# A helical minibinder against a DUF2524 domain-containing protein

The starting design is a 91-residue minibinder that lays two helices against a largely helical surface of its target, a DUF2524 domain-containing protein from Bacillaceae.

Target sequence: MATHKSMDECLGRCENTLEYAQQQYEESAKQEHYNTDGYTDALMRLEDSFNELTVMKNSANDQQRDELDRMKIRVQDLQHAMVVRRR

Starting design: MLSEEEREFIRRRKRFLRSLLKLAALAADHVEERDDPEAERELDEIISNFWELKFNVEKGGVEEAEKYADIVEGAEDAEELMRRVEEEAEQ

The two are predicted to dock like this:
């Protein structure tokens, strides 16, 4: 069973990554000549978050796994939007 | 601590994501250089299918995805990429 502290820290890192990636996504929508460095970095950070959530599930109880799965869906959804929209 | 299998799976997912980003970049270059809406639609479909493969099949999906990642990594432009993807899909 994962500790409350380790769960809070993991989810907090994911929230920070989602916020960062959301900003990169919104910036790409505003600009015709988008700098791809931040966009690519955000996509890779989202992948790192997804993998971190997957690993955390190995030590999670049923309620913790549900919480991690919900976060994984949020991470996956934003990553998908950023991949599909990239041109 | 991560097992070797978990580390390898994560490495393969990251490689696949990098190839998907190259695919998106090749598609963007093609759209910018050519007025070819048919190719644009085909490239968008390939990107969507590639994304779905990443998340729909665990071990088998990663291995299958790596065949397409090899095509993307080796392709010099979107036209070559579309041709090779079509050839692989017909097998």
């Amino acid at each position: 069973m994962a500790t409350h502290k380790s769960m809070d820290e993991c989810l907090g890192r994911c929230e920070n990554t989602l916020e960062y990636a959301q900003q990169q996504y919104e910036e790409s929508a505003k600009q015709e000549h988008y700098n791809t460095d931040g966009y690519t970095d955000a996509l890779m950070r989202l992948e790192d978050s997804f993998n971190e959530l997957t690993v955390m599930k190995n030590s999670a109880n049923d309620q913790q796994r549900d919480e991690l799965d919900r976060m994984k869906i949020r991470v996956q959804d934003l990553q998908h939007a950023m991949v599909v929209r990239r041109r | 601590m991560l097992s070797e299998e978990e580390r390898e799976f994560i490495r393969r997912r990251k490689r696949f994501l990098r190839s998907l980003l190259k695919l998106a970049a090749l598609a963007a270059d093609h759209v910018e250089e050519r007025d070819d809406p048919e190719a644009e639609r085909e490239l968008d479909e390939i990107i969507s299918n590639f994304w779905e493969l990443k998340f729909n099949v665990e071990k088998g999906g990663v291995e299958e995805a790596e065949k397409y990642a090899d095509i993307v990594e080796g392709a010099e432009d979107a036209e070559e990429l579309m041709r090779r993807v079509e050839e692989e899909a017909e097998q």

The structures are computed rather than measured, so every effect on binding is a prediction.

Binder helix 1 runs along the target from N58 past E47 and M44 toward R86, while helix 2 faces the target stretch from Q76 to R87. Each step modifies the parent, meaning the best design so far. Residues belong to the binder unless assigned to the target.

## Helix 1 and the surface around target E47

Relative to the starting design, R13→N with L17→D seems to strongly disfavor complex formation. In the parent, R13 lies against target E47 and F50 and forms a salt bridge with E47, while L17 covers target M44 and E47. The variant has no reliably modelled pose. Removing a positive charge and adding a negative one beside a glutamate plausibly explains this.

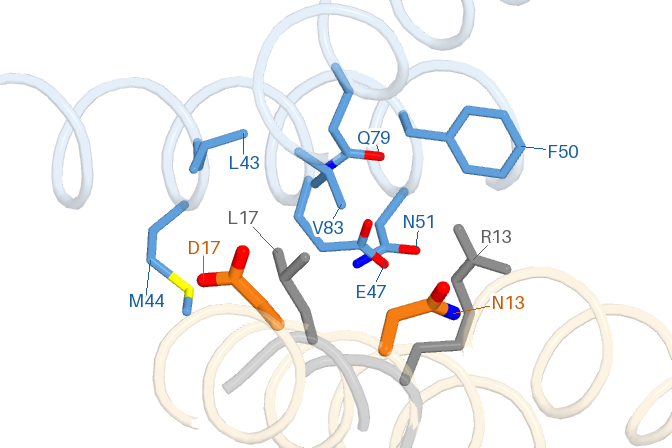
R13→N and L17→D laid onto the parent's pose near target M44, E47 and F50, with old side chains gray, new ones orange and target residues blue. The close-ups each come from a single predicted structure, whose polar contacts are dashed; the text follows the consensus of the predictions, so the two can differ.

The variant with E6→R and R13→Y loses heavily on predicted affinity. E6, early in helix 1, hydrogen-bonds to target N58 in the parent, but the variant cannot be placed with confidence. Tyrosine offers bulk without arginine's charge, although the charge reversal at position 6 may also contribute.

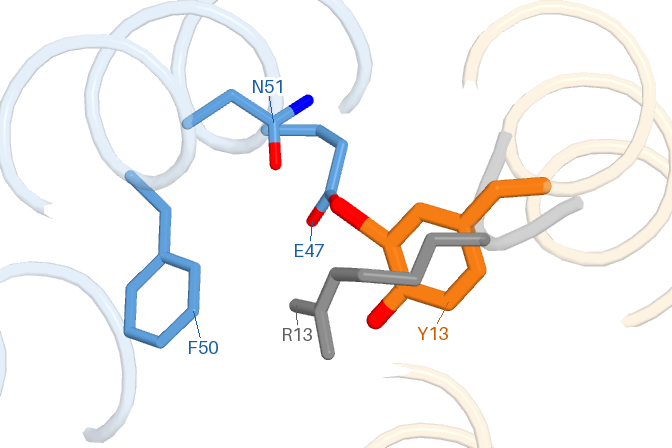
R13→Y beside target E47, F50 and N51.

## Helix 2 and the far end of helix 1

In the model, A24→E with K54→N appears to leave the binder worse at binding the target. Position 24, on helix 1, rests against target R86 as either residue. On helix 2, asparagine gives up the salt bridge from K54 to target E47 and finds no lasting partner, and W51 loses touch with target Q76. The shorter side chain probably cannot reach E47.

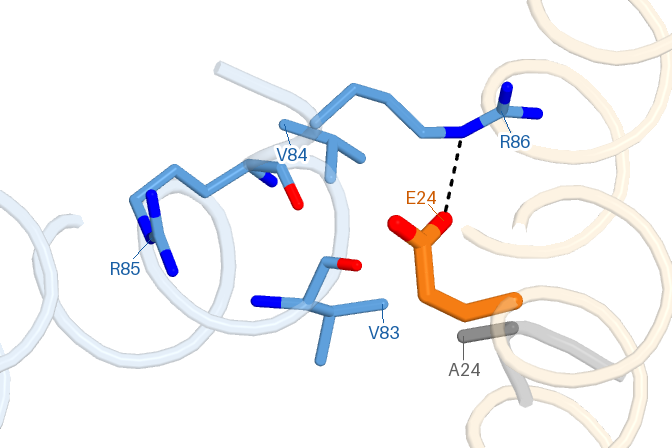
A24→E beside target V83, V84, R85 and R86.

Together, R18→K and A25→V seem to disfavor complex formation. Both lie on helix 1. Lysine meets target M44 as arginine does, and neither alanine nor valine at position 25 keeps hold of the target. The contacts do not explain the decline.

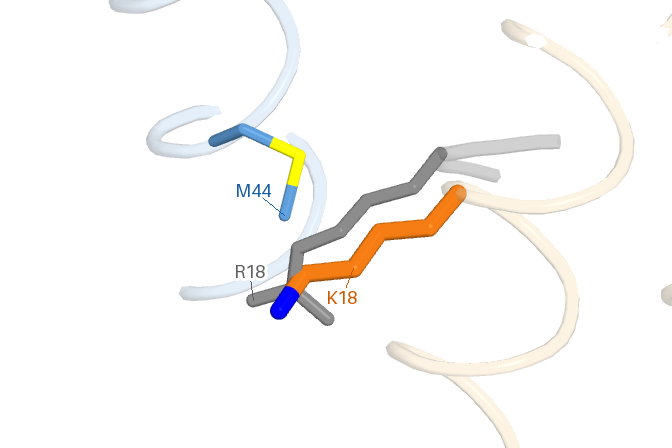
R18→K beside target M44.

Against the parent, the variant with I10→N and W51→Q loses by a wide margin on computed affinity. I10, on helix 1, normally leans on target N51, and W51 spreads across target Q76, Q79, H80 and V83. The variant's placement is uncertain. Both changes trade hydrophobic surface for a polar amide, and glutamine probably cannot cover the area of an indole ring.

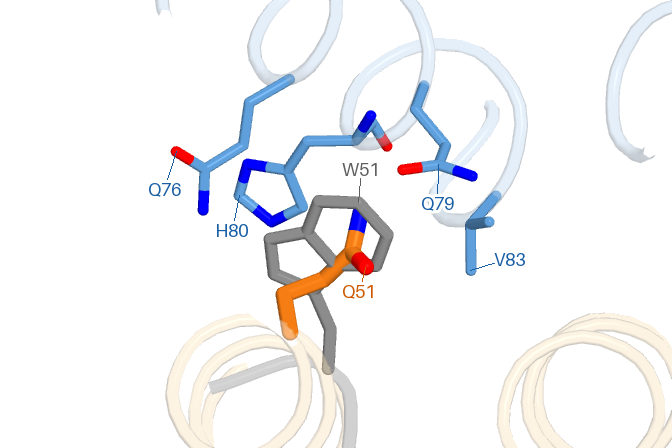
W51→Q beside target Q76, Q79, H80 and V83.

Pairing K14→G with W51→Q appears to leave the binder much worse at binding, again without a dependable pose. Glycine cannot make the salt bridge from K14 to target D48 and may loosen helix 1. The recurrence of W51→Q suggests that the tryptophan matters, though it is never changed alone.

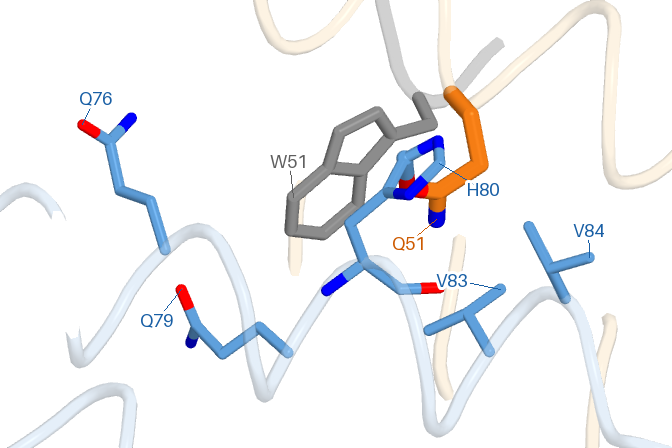
W51→Q with target Q76, Q79, H80, V83 and V84.

## Side chains facing target M44 and E47

R13→N with R18→I seems to weigh heavily against complex formation. No convincing pose remains to show whether isoleucine could take over from R18 against target M44. Removing both arginines strips positive charge from a helix facing acidic target residues, which may account for the loss.

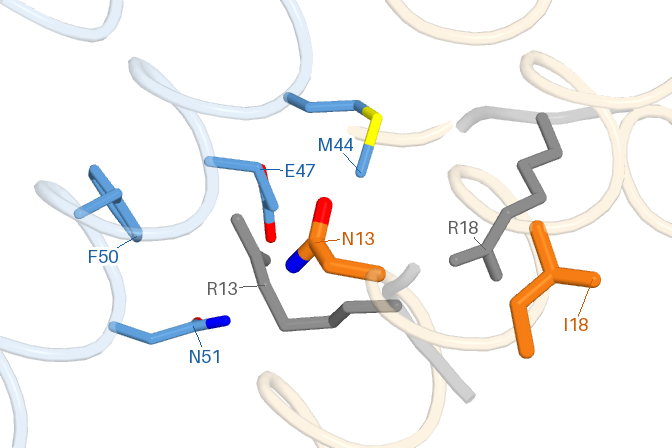
R13→N and R18→I near target M44, E47, F50 and N51.

The variant with A25→L and K54→Y wins by a wide margin on predicted affinity and becomes the parent. Leucine reaches target N35, in a loop with which alanine has no steady contact. Tyrosine replaces the salt bridge to target E47 with a hydrogen bond, while W51 slips off target Q76. Reach may matter at both positions, since the shorter valine and asparagine tried earlier find no stable partner. Neither change can be credited alone.

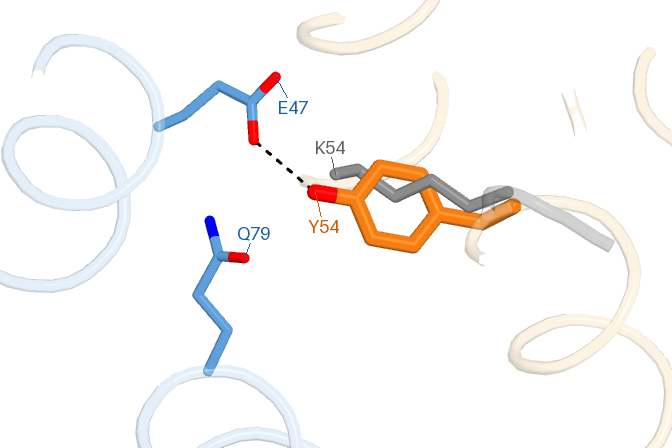
K54→Y beside target E47 and Q79.

On this new parent, I10→S with R13→Y appears to leave the binder far worse at binding. The model cannot settle on a pose. Serine offers little of the surface that I10 presents to target N51, and tyrosine again lacks the charge to pair with target E47, so either could be responsible.

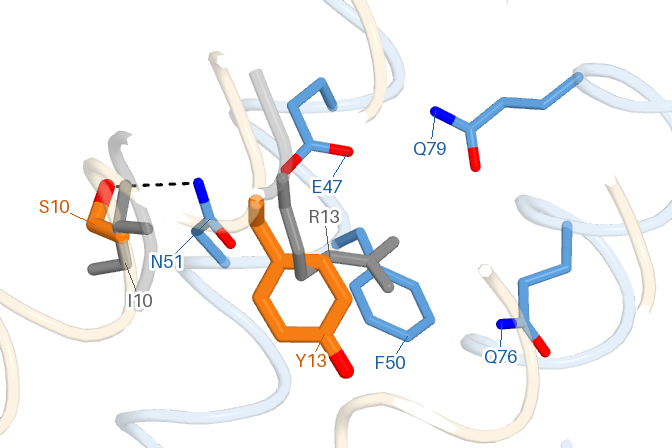
I10→S and R13→Y near target E47, F50 and N51.

Relative to the parent, L2→I with K14→G seems to disfavor complex formation. Position 2, in the loop before helix 1, touches target V55 with either side chain. K14 here both lies against target M44 and pairs with target D48, whereas glycine only grazes target M44 and E47. The missing lysine is therefore the likelier cause.

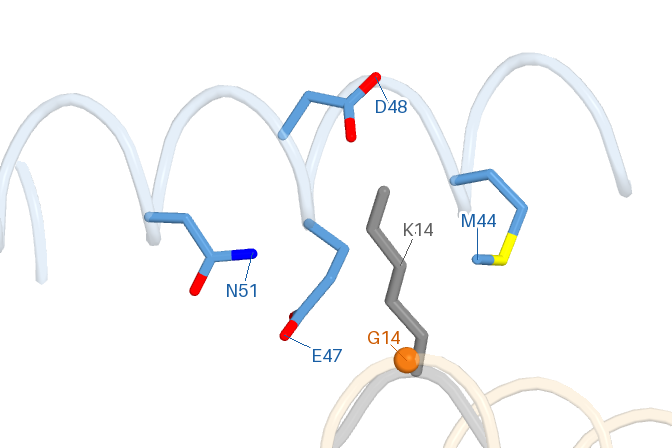
K14→G near target M44, E47, D48 and N51.

The variant with I10→H and R13→N loses heavily on modelled affinity and has no trustworthy pose. Histidine puts a polar ring where isoleucine meets target N51, and asparagine is short and neutral beside target E47. Because every replacement of I10 accompanies a change to R13 or W51, its own importance remains unclear.

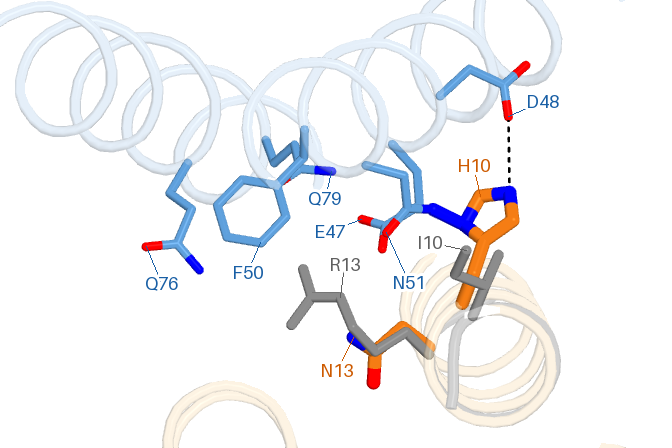
I10→H and R13→N near target E47, D48, F50 and N51.

## Packing around target L43, Q76 and V83

In the model, L21→I with F55→E appears to leave the binder better at binding, and both changes are carried forward. On helix 1, isoleucine keeps the leucine's contact with target L43 but not with target T40, and L17 also parts from target L43. On helix 2, glutamate lies against target Q76 as phenylalanine does. R13 gains a hydrogen bond to that glutamine, and W51 returns to it. The benefit may come from this closer fit around target Q76, though it cannot be assigned to either change.

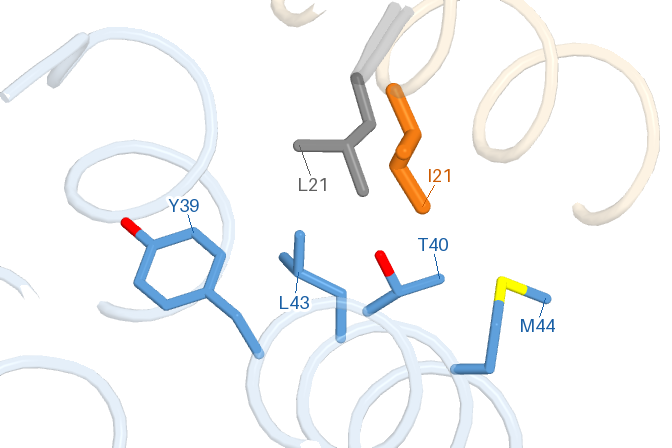
L21→I among target Y39, T40, L43 and M44.

R18→A with L20→A seems to strongly disfavor complex formation. Alanine at position 18 no longer holds target M44, while position 20, also on helix 1, only brushes target V83 before and after. W51 loses target Q76, and E55 comes close to the like-charged target D77. Trimming these side chains may let the binder shift unfavorably.

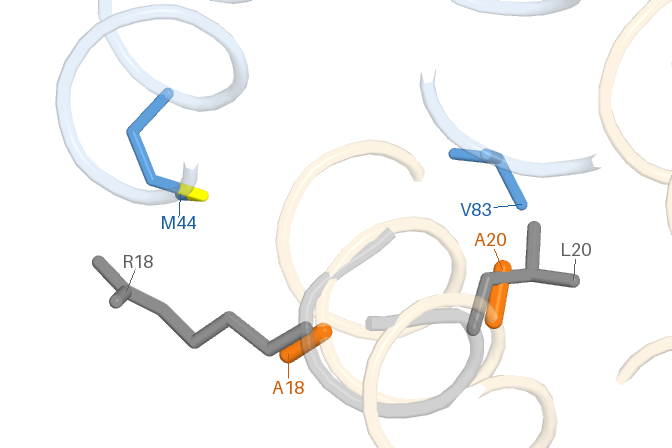
R18→A and L20→A near target M44 and V83.

Against the parent, the variant with W51→Y and Y54→E loses badly on predicted affinity, and its position on the target is unresolved. Y54 hydrogen-bonds to target E47 and Q79 in the parent, and a glutamate there would probably repel E47. Tyrosine at position 51 is aromatic but smaller than tryptophan, and may cover the patch around target H80 less well.

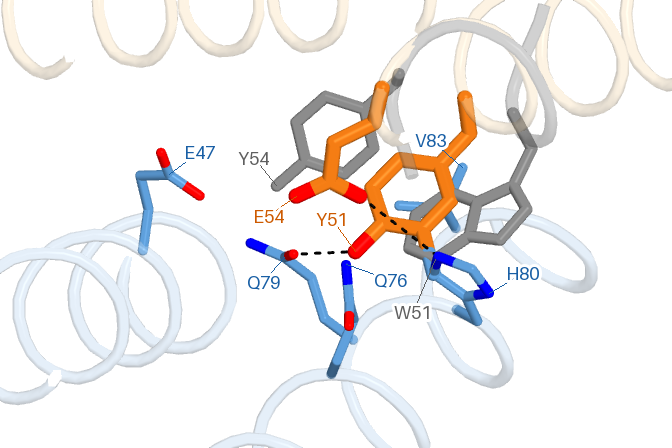
W51→Y and Y54→E near target E47, Q76, Q79, H80 and V83.

## Helix 1 and the loop at target R86

R13→W with A28→P appears to leave the binder much worse at binding, with no secure pose. R13 now links target E47, F50 and Q76, and tryptophan cannot reproduce its salt bridge. A28 only skims target R86, but proline may disrupt helix 1 there.

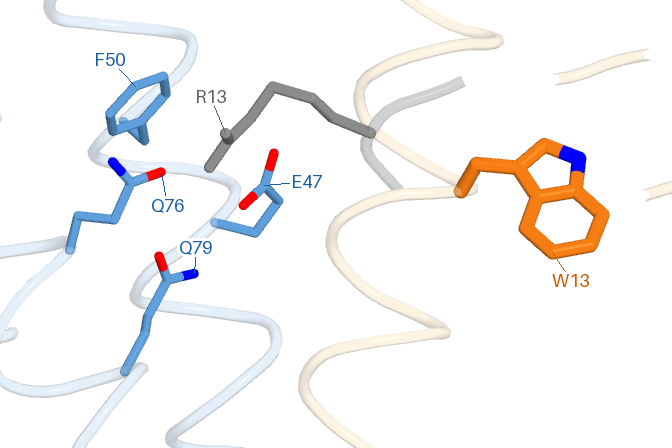
R13→W laid onto the parent's pose near target E47, F50, Q76 and Q79.

A24→E with D44→S seems to leave complex formation essentially unaffected, so the parent is retained. Position 24 exchanges its contact with target Y34 for packing and a salt bridge with target R86. On helix 2, serine surrenders the bridge from D44 to that same arginine and just brushes target R87. I21 gains target Y39 and L25 gains target T36 and Y39, but E58 loses its bridge to target K72. These gains and losses plausibly cancel.

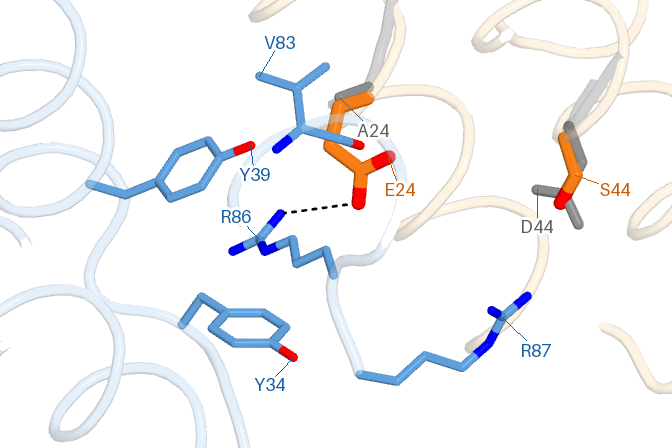
A24→E and D44→S near target Y34, Y39, R86 and R87.

## The interface as a whole

The best design carries L21→I, A25→L, K54→Y and F55→E. Its interface is modelled with confidence, and it is predicted to bind far better than the starting design.

Final design: MLSEEEREFIRRRKRFLRSLIKLALLAADHVEERDDPEAERELDEIISNFWELYENVEKGGVEEAEKYADIVEGAEDAEELMRRVEEEAEQ

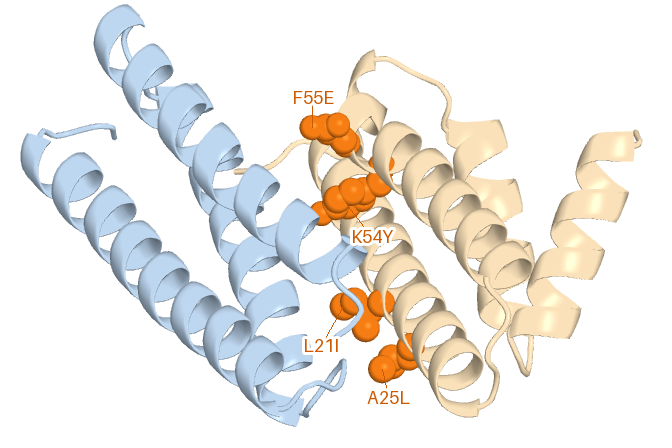
The final complex, with the target pale blue, the binder pale orange and side chains that differ from the start shown as orange spheres.

Since changes come in pairs, preferences at single positions are inferences. The predictions favor arginine at position 13, against target E47, F50 and Q76, and tryptophan at position 51, across target Q76, Q79, H80 and V83. Every variant replacing either loses its reliable pose. They also favor lysine at 14 for target D48, arginine at 18 against target M44, and retained hydrophobic side chains at 10 and 17.

The predicted gains come from leucine at 25, reaching target N35, paired with tyrosine at 54, hydrogen-bonding to target E47 and Q79, and from isoleucine at 21, against target L43, paired with glutamate at 55, against target Q76. Target R86 appears to accept an acidic partner from either position 24 or 44. The models argue against acidic residues facing target E47, glycine or proline in helix 1, and shortening the side chains that cover target M44.